Design review of an antibody Fv against CutA

A lone tryptophan, flanked by a tyrosine and acidic residues, marks this site on the divalent-cation tolerance protein CutA from Idiomarina. Every structure and binding effect described here is computed, not measured.

Target: MATPIQLTLCTTDSYDSAKQLAHSLVEKKLVACVNIVPNMTSVYSWEGQIHEDPEWLMLIKSTAERLENIKSAISAIHPYDSPELISINIEDGLPDYLKWVQDSVK

Starting Fv: VH: QVQLVQSGAEVKKPGSSVKVSCKASGYTSERSKVSWVRQAPGQGLEYLGYIAPKDGETNYNEKFKGRVTITADKSTSTAYMELSSLRSEDTAVYYCARDEVTRPQTLPLAVWGQGTMVTVSS VL: DVVMTQSPLSLPVTLGQPASISCRSSQSVINSNGANRLNWFQQRPGQSPRRLIYKALNRDSGVPDRFSGSGSGTDFTLKISRVEAEDVGVYYCMQDLQLPYTFGQGTKLEIK

The predicted pose of the binder on its target:
Amino acid sequence: MATPIQLTLCTTDSYDSAKQLAHSLVEKKLVACVNIVPNMTSVYSWEGQIHEDPEWLMLIKSTAERLENIKSAISAIHPYDSPELISINIEDGLPDYLKWVQDSVK
Amino acid sequence: QVQLVQSGAEVKKPGSSVKVSCKASGYTSERSKVSWVRQAPGQGLEYLGYIAPKDGETNYNEKFKGRVTITADKSTSTAYMELSSLRSEDTAVYYCARDEVTRPQTLPLAVWGQGTMVTVSS
Amino acid sequence: DVVMTQSPLSLPVTLGQPASISCRSSQSVINSNGANRLNWFQQRPGQSPRRLIYKALNRDSGVPDRFSGSGSGTDFTLKISRVEAEDVGVYYCMQDLQLPYTFGQGTKLEIK
Repeated sequence: MATPIQLTLCTTDSYDSAKQLAHSLVEKKLVACVNIVPNMTSVYSWEGQIHEDPEWLMLIKSTAERLENIKSAISAIHPYDSPELISINIEDGLPDYLKWVQDSVK
Repeated sequence: QVQLVQSGAEVKKPGSSVKVSCKASGYTSERSKVSWVRQAPGQGLEYLGYIAPKDGETNYNEKFKGRVTITADKSTSTAYMELSSLRSEDTAVYYCARDEVTRPQTLPLAVWGQGTMVTVSS
Repeated sequence: DVVMTQSPLSLPVTLGQPASISCRSSQSVINSNGANRLNWFQQRPGQSPRRLIYKALNRDSGVPDRFSGSGSGTDFTLKISRVEAEDVGVYYCMQDLQLPYTFGQGTKLEIK
């Protein structure tokens, strides 16, 4: 059975931006934790050409109930017009960790 | 990196027209709007309007009541701004500026030309 | 049109000291996604404007980290933590929420 926990993936263009976003989300108690993953290369097609850009990936742990608030908080300060911001449901995990995630958000 | 080079200074009489060019060197997105902004001597910045080179869409500041026409020639990567029925208060430096457009964002007025002084005097 | 009001209009600052410039819009510049459509530009003497900050908070490429933007909705601030001689010029806020884009009156920063 799926849990009420979601992992949300969001990318940004710098470590400073990722830190700012992560701190904002945690301080507002919208999320339990944000992992910031450096050294990511995004490969994509744009206007007929293949691009490679360095980006930073945020792994955001929170509840499904908070997702709309998370989207709004990110959009308010994110440098991109249309950032990657996608969520997946967490199927299972260690019970104490999942409870900690739930207890950490408002 | 994009650079914008504008045509040279112009001295005009009241009632005439001026046409300023803005040539881009380097790659620019078809979605990148070209805007025009002016600055009278010792004054602030005033937005005139834009053209989107992809489809030729334009938008003009109503303050100019149809005196401004903005066009583009894709084959030469050049945009033009024409201001008609010139008055002395149209004396200003005229700048072109382009958006920076990438997949995740559009940043307005990211790159500016060097400016073109237009002097309207009798 | 959205009216952008800056203060102060003249800002003499001692080298190495902080500077702060305020910008107020006549209406909110937040778009439908919740982003603040507020920019800061620098114009050094004799030069074209250069964007420093976009979406209220984000430094443009190559802009020194002594420049920072803050604020939301209708009230915005540009701060320079340590003024350097090269910072002399006029600073403009600009909203890009709706057309025509509109600029503040400008704040002239001078070294005293």

H: and L: mark the binder's heavy and light chains, and target residues have no prefix. Numbering is sequential along each chain and follows no antibody scheme.

Step 1. L:alanine 35 to valine enlarges a CDR-L1 residue that grazes helical Ser75 and Ala76. Predicted affinity falls below that of the starting design, which remains the current lead. The variant cannot be placed reliably, so crowding by the branched side chain is only a guess.

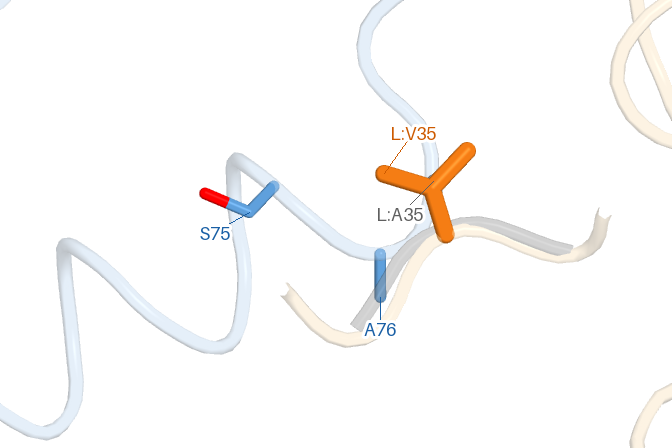
L:alanine 35 to valine, overlaid on the earlier pose near Ser75 and Ala76, with the old side chain gray, the new orange and target residues blue. Only one of the repeated predictions is pictured each time, with dashes for its possible hydrogen bonds; the text follows the consensus of the predictions, so the two can differ.

Step 2. L:asparagine 36 to leucine alters the next residue, which brushes Ala76. If this replacement is applied, binding is expected to go down. No dependable pose emerges to explain why.

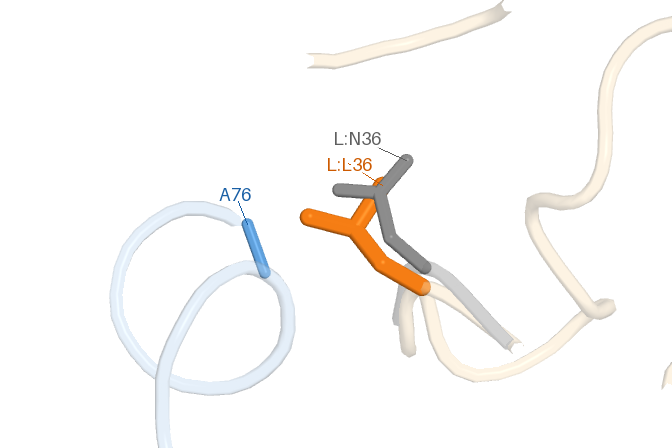
L:asparagine 36 to leucine, overlaid on the earlier pose near Ala76.

Step 3. H:glutamine 105 to arginine changes a CDR-H3 residue resting against Tyr80 and Asp81. With arginine, predicted binding improves, and this becomes the current lead. It keeps that packing and adds a salt bridge to Asp13, which probably outweighs losses elsewhere, including the bridge from L:Lys55 to Asp81.

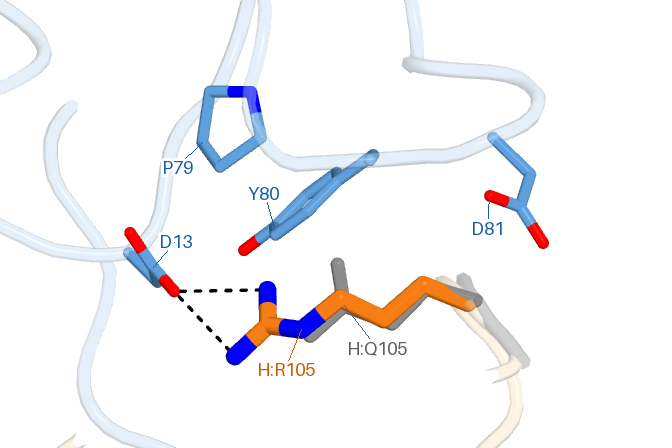
H:glutamine 105 to arginine, with Asp13, Tyr80 and Asp81.

Step 4. H:proline 104 to phenylalanine, H:arginine 105 to asparagine and L:asparagine 36 to tryptophan come together. Both original heavy-chain residues meet Tyr80 and Asp81, the arginine also binds Asp13, and L:Asn36 skims Ala76. Our model suggests that the combination hinders recognition. H:Phe104 adds packing against Tyr44 and Glu55, but the Asp13 salt bridge disappears, a plausible cost that this step does not isolate.

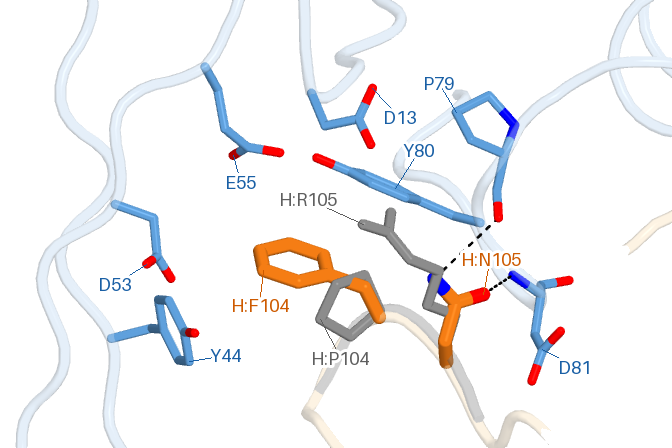
H:proline 104 to phenylalanine and H:arginine 105 to asparagine, with Asp13, Tyr44, Glu55 and Tyr80.

Step 5. L:lysine 55 to arginine replaces a CDR-L2 residue hydrogen-bonded to the backbone of His78 and Tyr80. Predicted affinity goes down. Arginine bonds to the Pro79 backbone instead and forms a salt bridge with Asp81, so lysine's fit to this loop may matter more than charge alone.

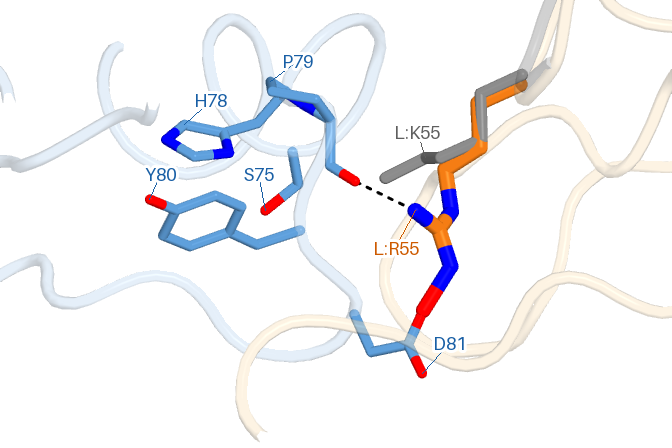
L:lysine 55 to arginine, with His78, Pro79, Tyr80 and Asp81.

Step 6. H:arginine 105 to tyrosine exchanges the residue that pairs with Asp13 and lies against Tyr80 and Asp81. If it is applied, binding is predicted to drop sharply. The variant has no trustworthy pose, but losing the positive charge near Asp13 and adding a rigid ring could both contribute.

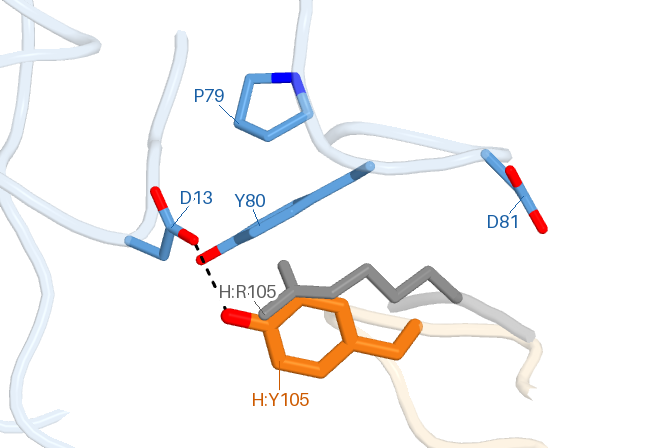
H:arginine 105 to tyrosine, with Asp13, Tyr80 and Asp81.

Step 7. H:proline 104 to lysine changes a residue that leans on Tyr80 and shares a backbone hydrogen bond with Asp81. With lysine, modelled binding improves, and the replacement joins the current lead. Those contacts survive, and a new salt bridge to Asp53 likely explains the gain.

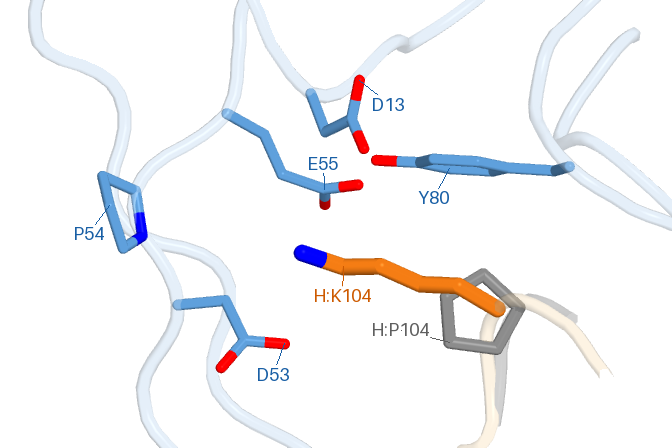
H:proline 104 to lysine, with Asp53, Glu55 and Tyr80.

Step 8. H:arginine 103 to leucine and H:lysine 104 to tryptophan accompany L:tyrosine 54 to valine in the framework. H:Arg103 lies against Tyr44 and Trp46 and pairs with Glu55, H:Lys104 pairs with Asp53, and L:Tyr54 covers Pro79. Our model suggests that these replacements greatly hinder recognition. The new heavy-chain residues still meet the target's aromatic rings, but the salt bridges and the framework contact vanish, and any of these losses could contribute.

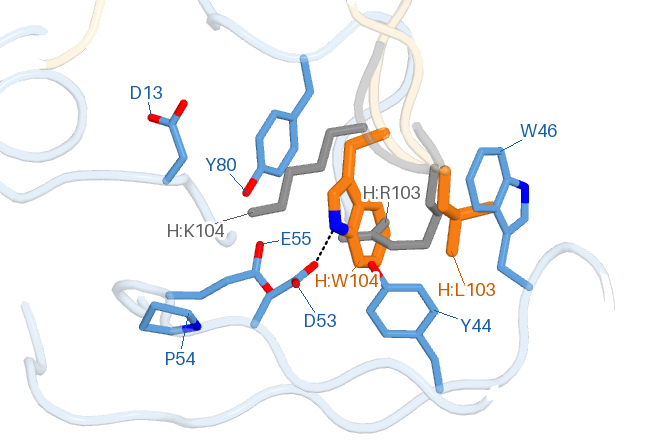
H:lysine 104 to tryptophan and H:arginine 103 to leucine, with Tyr44, Trp46, Asp53 and Glu55.

Step 9. H:glutamate 30 to threonine, H:lysine 104 to histidine and L:glycine 34 to tyrosine are combined. The glutamate sits near the like-charged Glu47, the lysine pairs with Asp53, and the glycine grazes Ala76. Predicted affinity declines. L:Tyr34 settles against Ser72 and Ser75, but histidine offers Asp53 only a hydrogen bond and H:Arg103 loses its bridge to Glu55. Weaker charge pairing may be responsible.

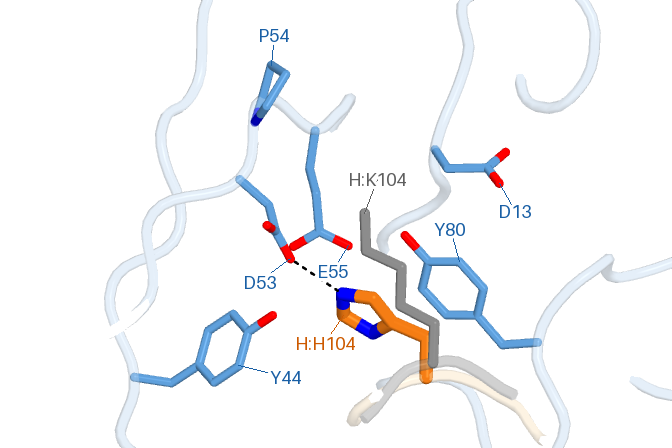
H:lysine 104 to histidine, with Asp53, Glu55 and Tyr80.

Step 10. L:tyrosine 54 to glutamate replaces the ring lying against Pro79. If this change is made, binding is expected to weaken. Glutamate hardly reaches Pro79, whose nonpolar ring probably prefers an aromatic partner. L:Lys55 also loses its bond to His78, and Glu55 switches from H:Arg103 to H:Lys104.

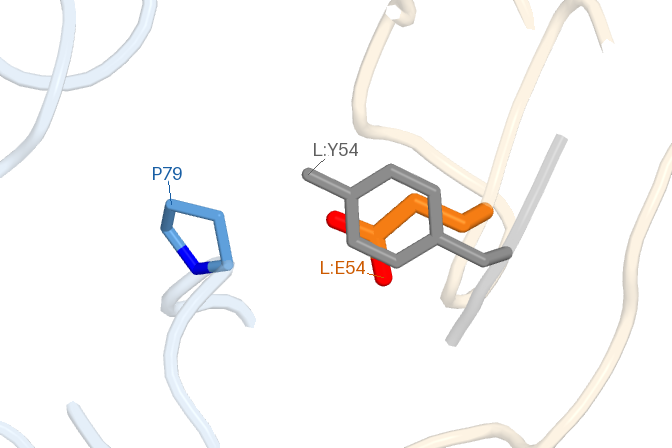
L:tyrosine 54 to glutamate, with Pro79.

Step 11. H:tyrosine 27 to arginine alters a CDR-H1 residue hydrogen-bonded to Glu47. With arginine, predicted binding holds about steady, and the current lead keeps tyrosine. Arginine finds no lasting contact, suggesting that the original bond contributes little.

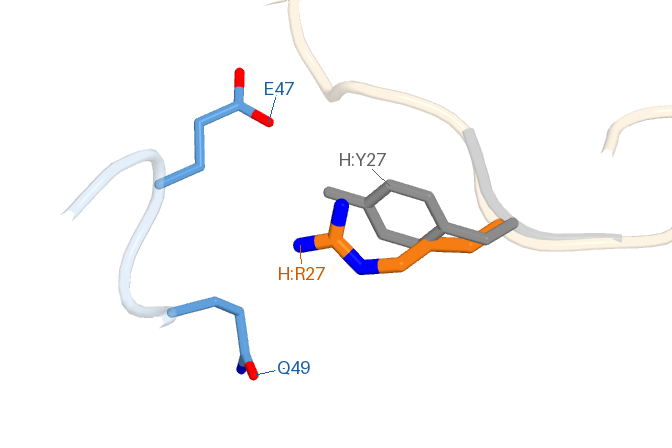
H:tyrosine 27 to arginine, with Glu47 and Gln49.

Step 12. H:serine 29 to arginine, H:arginine 103 to tyrosine and L:glycine 34 to asparagine come together. The serine bonds to Glu47, H:Arg103 engages Tyr44, Trp46 and Glu55, and the glycine brushes Ala76. Our model suggests that the set impairs recognition. H:Arg29 pairs with Glu47 and L:Asn34 bonds to Ser72, while H:Tyr103 keeps the aromatic packing. Losing the Glu55 salt bridge may outweigh the gains, though its effect is not isolated.

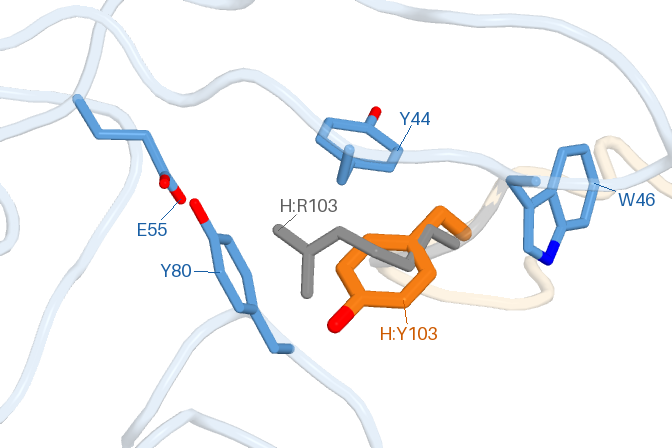
H:arginine 103 to tyrosine, with Tyr44, Trp46 and Glu55.

Step 13. H:threonine 102 to isoleucine, L:alanine 35 to serine and L:tyrosine 54 to phenylalanine are combined. The threonine skims Trp46, the alanine grazes Ser75 and Ala76, and the tyrosine covers Pro79. Predicted affinity goes down. L:Ser35 bonds to the Ser75 backbone and the other replacements keep their contacts, so the cause may be indirect: H:Arg103 again cedes Glu55 to H:Lys104, and H:Arg105 loses a bond to the Pro79 backbone.

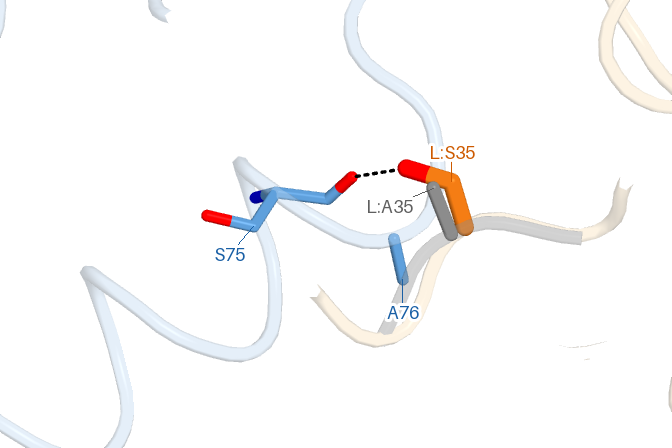
L:alanine 35 to serine, with Ser75 and Ala76.

Step 14. H:glutamate 30 to lysine, L:asparagine 33 to lysine and L:asparagine 58 to phenylalanine come together. The glutamate lies near Glu47, L:Asn33 brushes Ser75, Ala76 and Asp81, and L:Asn58 rests on Pro79. With these replacements, predicted binding improves, and all enter the current lead. L:Lys33 hydrogen-bonds to Ser82 and the Asp81 backbone, while L:Phe58 spreads across Ile77, His78 and Pro79. H:Lys30 only grazes Glu47 but presumably relieves repulsion. No single replacement can claim the gain.

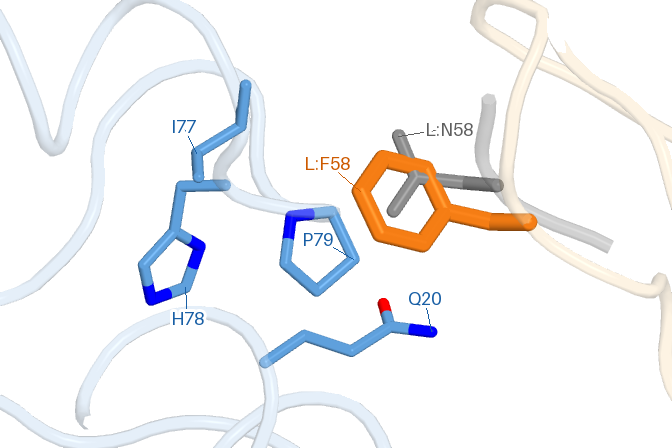
L:asparagine 58 to phenylalanine, with Ile77, His78 and Pro79.

Step 15. H:tyrosine 27 to asparagine shortens a side chain hydrogen-bonded to Glu47. Our model suggests little effect on recognition, and the current lead stands. Asparagine makes no persistent contact, so the bond again appears dispensable.

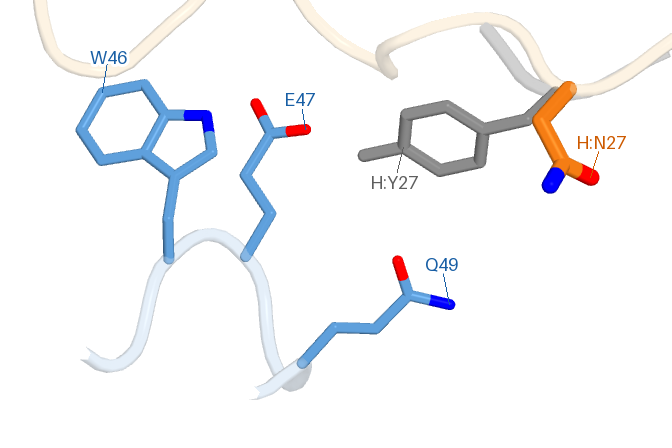
H:tyrosine 27 to asparagine, with Trp46, Glu47 and Gln49.

The best design is that of step 14, which carries H:Lys30, H:Lys104, H:Arg105, L:Lys33 and L:Phe58. Its predicted binding is far better than that of the starting design, and its interface is modelled with confidence.

Final Fv: VH: QVQLVQSGAEVKKPGSSVKVSCKASGYTSKRSKVSWVRQAPGQGLEYLGYIAPKDGETNYNEKFKGRVTITADKSTSTAYMELSSLRSEDTAVYYCARDEVTRKRTLPLAVWGQGTMVTVSS VL: DVVMTQSPLSLPVTLGQPASISCRSSQSVINSKGANRLNWFQQRPGQSPRRLIYKALFRDSGVPDRFSGSGSGTDFTLKISRVEAEDVGVYYCMQDLQLPYTFGQGTKLEIK

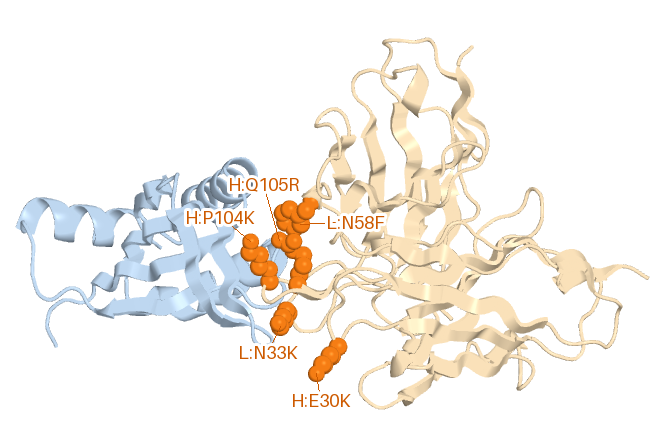
The final complex, with the target pale blue, the binder pale orange and side chains that differ from the start as orange spheres.

Against this target, the predictions favor long, positively charged side chains in CDR-H3. H:Lys104 pairs with Asp53 and H:Arg105 with Asp13, each supported by a single replacement. H:Arg103 lies against Tyr44 and Trp46 and pairs with Glu55, though the evidence for that bridge is less direct. Around the Pro79 loop, the predictions favor hydrogen-bond donors for the backbone and aromatic rings for packing: L:Lys55 and L:Tyr54, plus L:Lys33 and L:Phe58, which are tested only together with H:Lys30.

H:Tyr27 appears replaceable. The predictions argue against neutral replacements for the basic residues at H:103 to H:105, glutamate at L:54, arginine at L:55, and branched hydrophobic residues at L:35 or L:36. They also disfavor gaining peripheral contacts at the expense of the CDR-H3 salt bridges.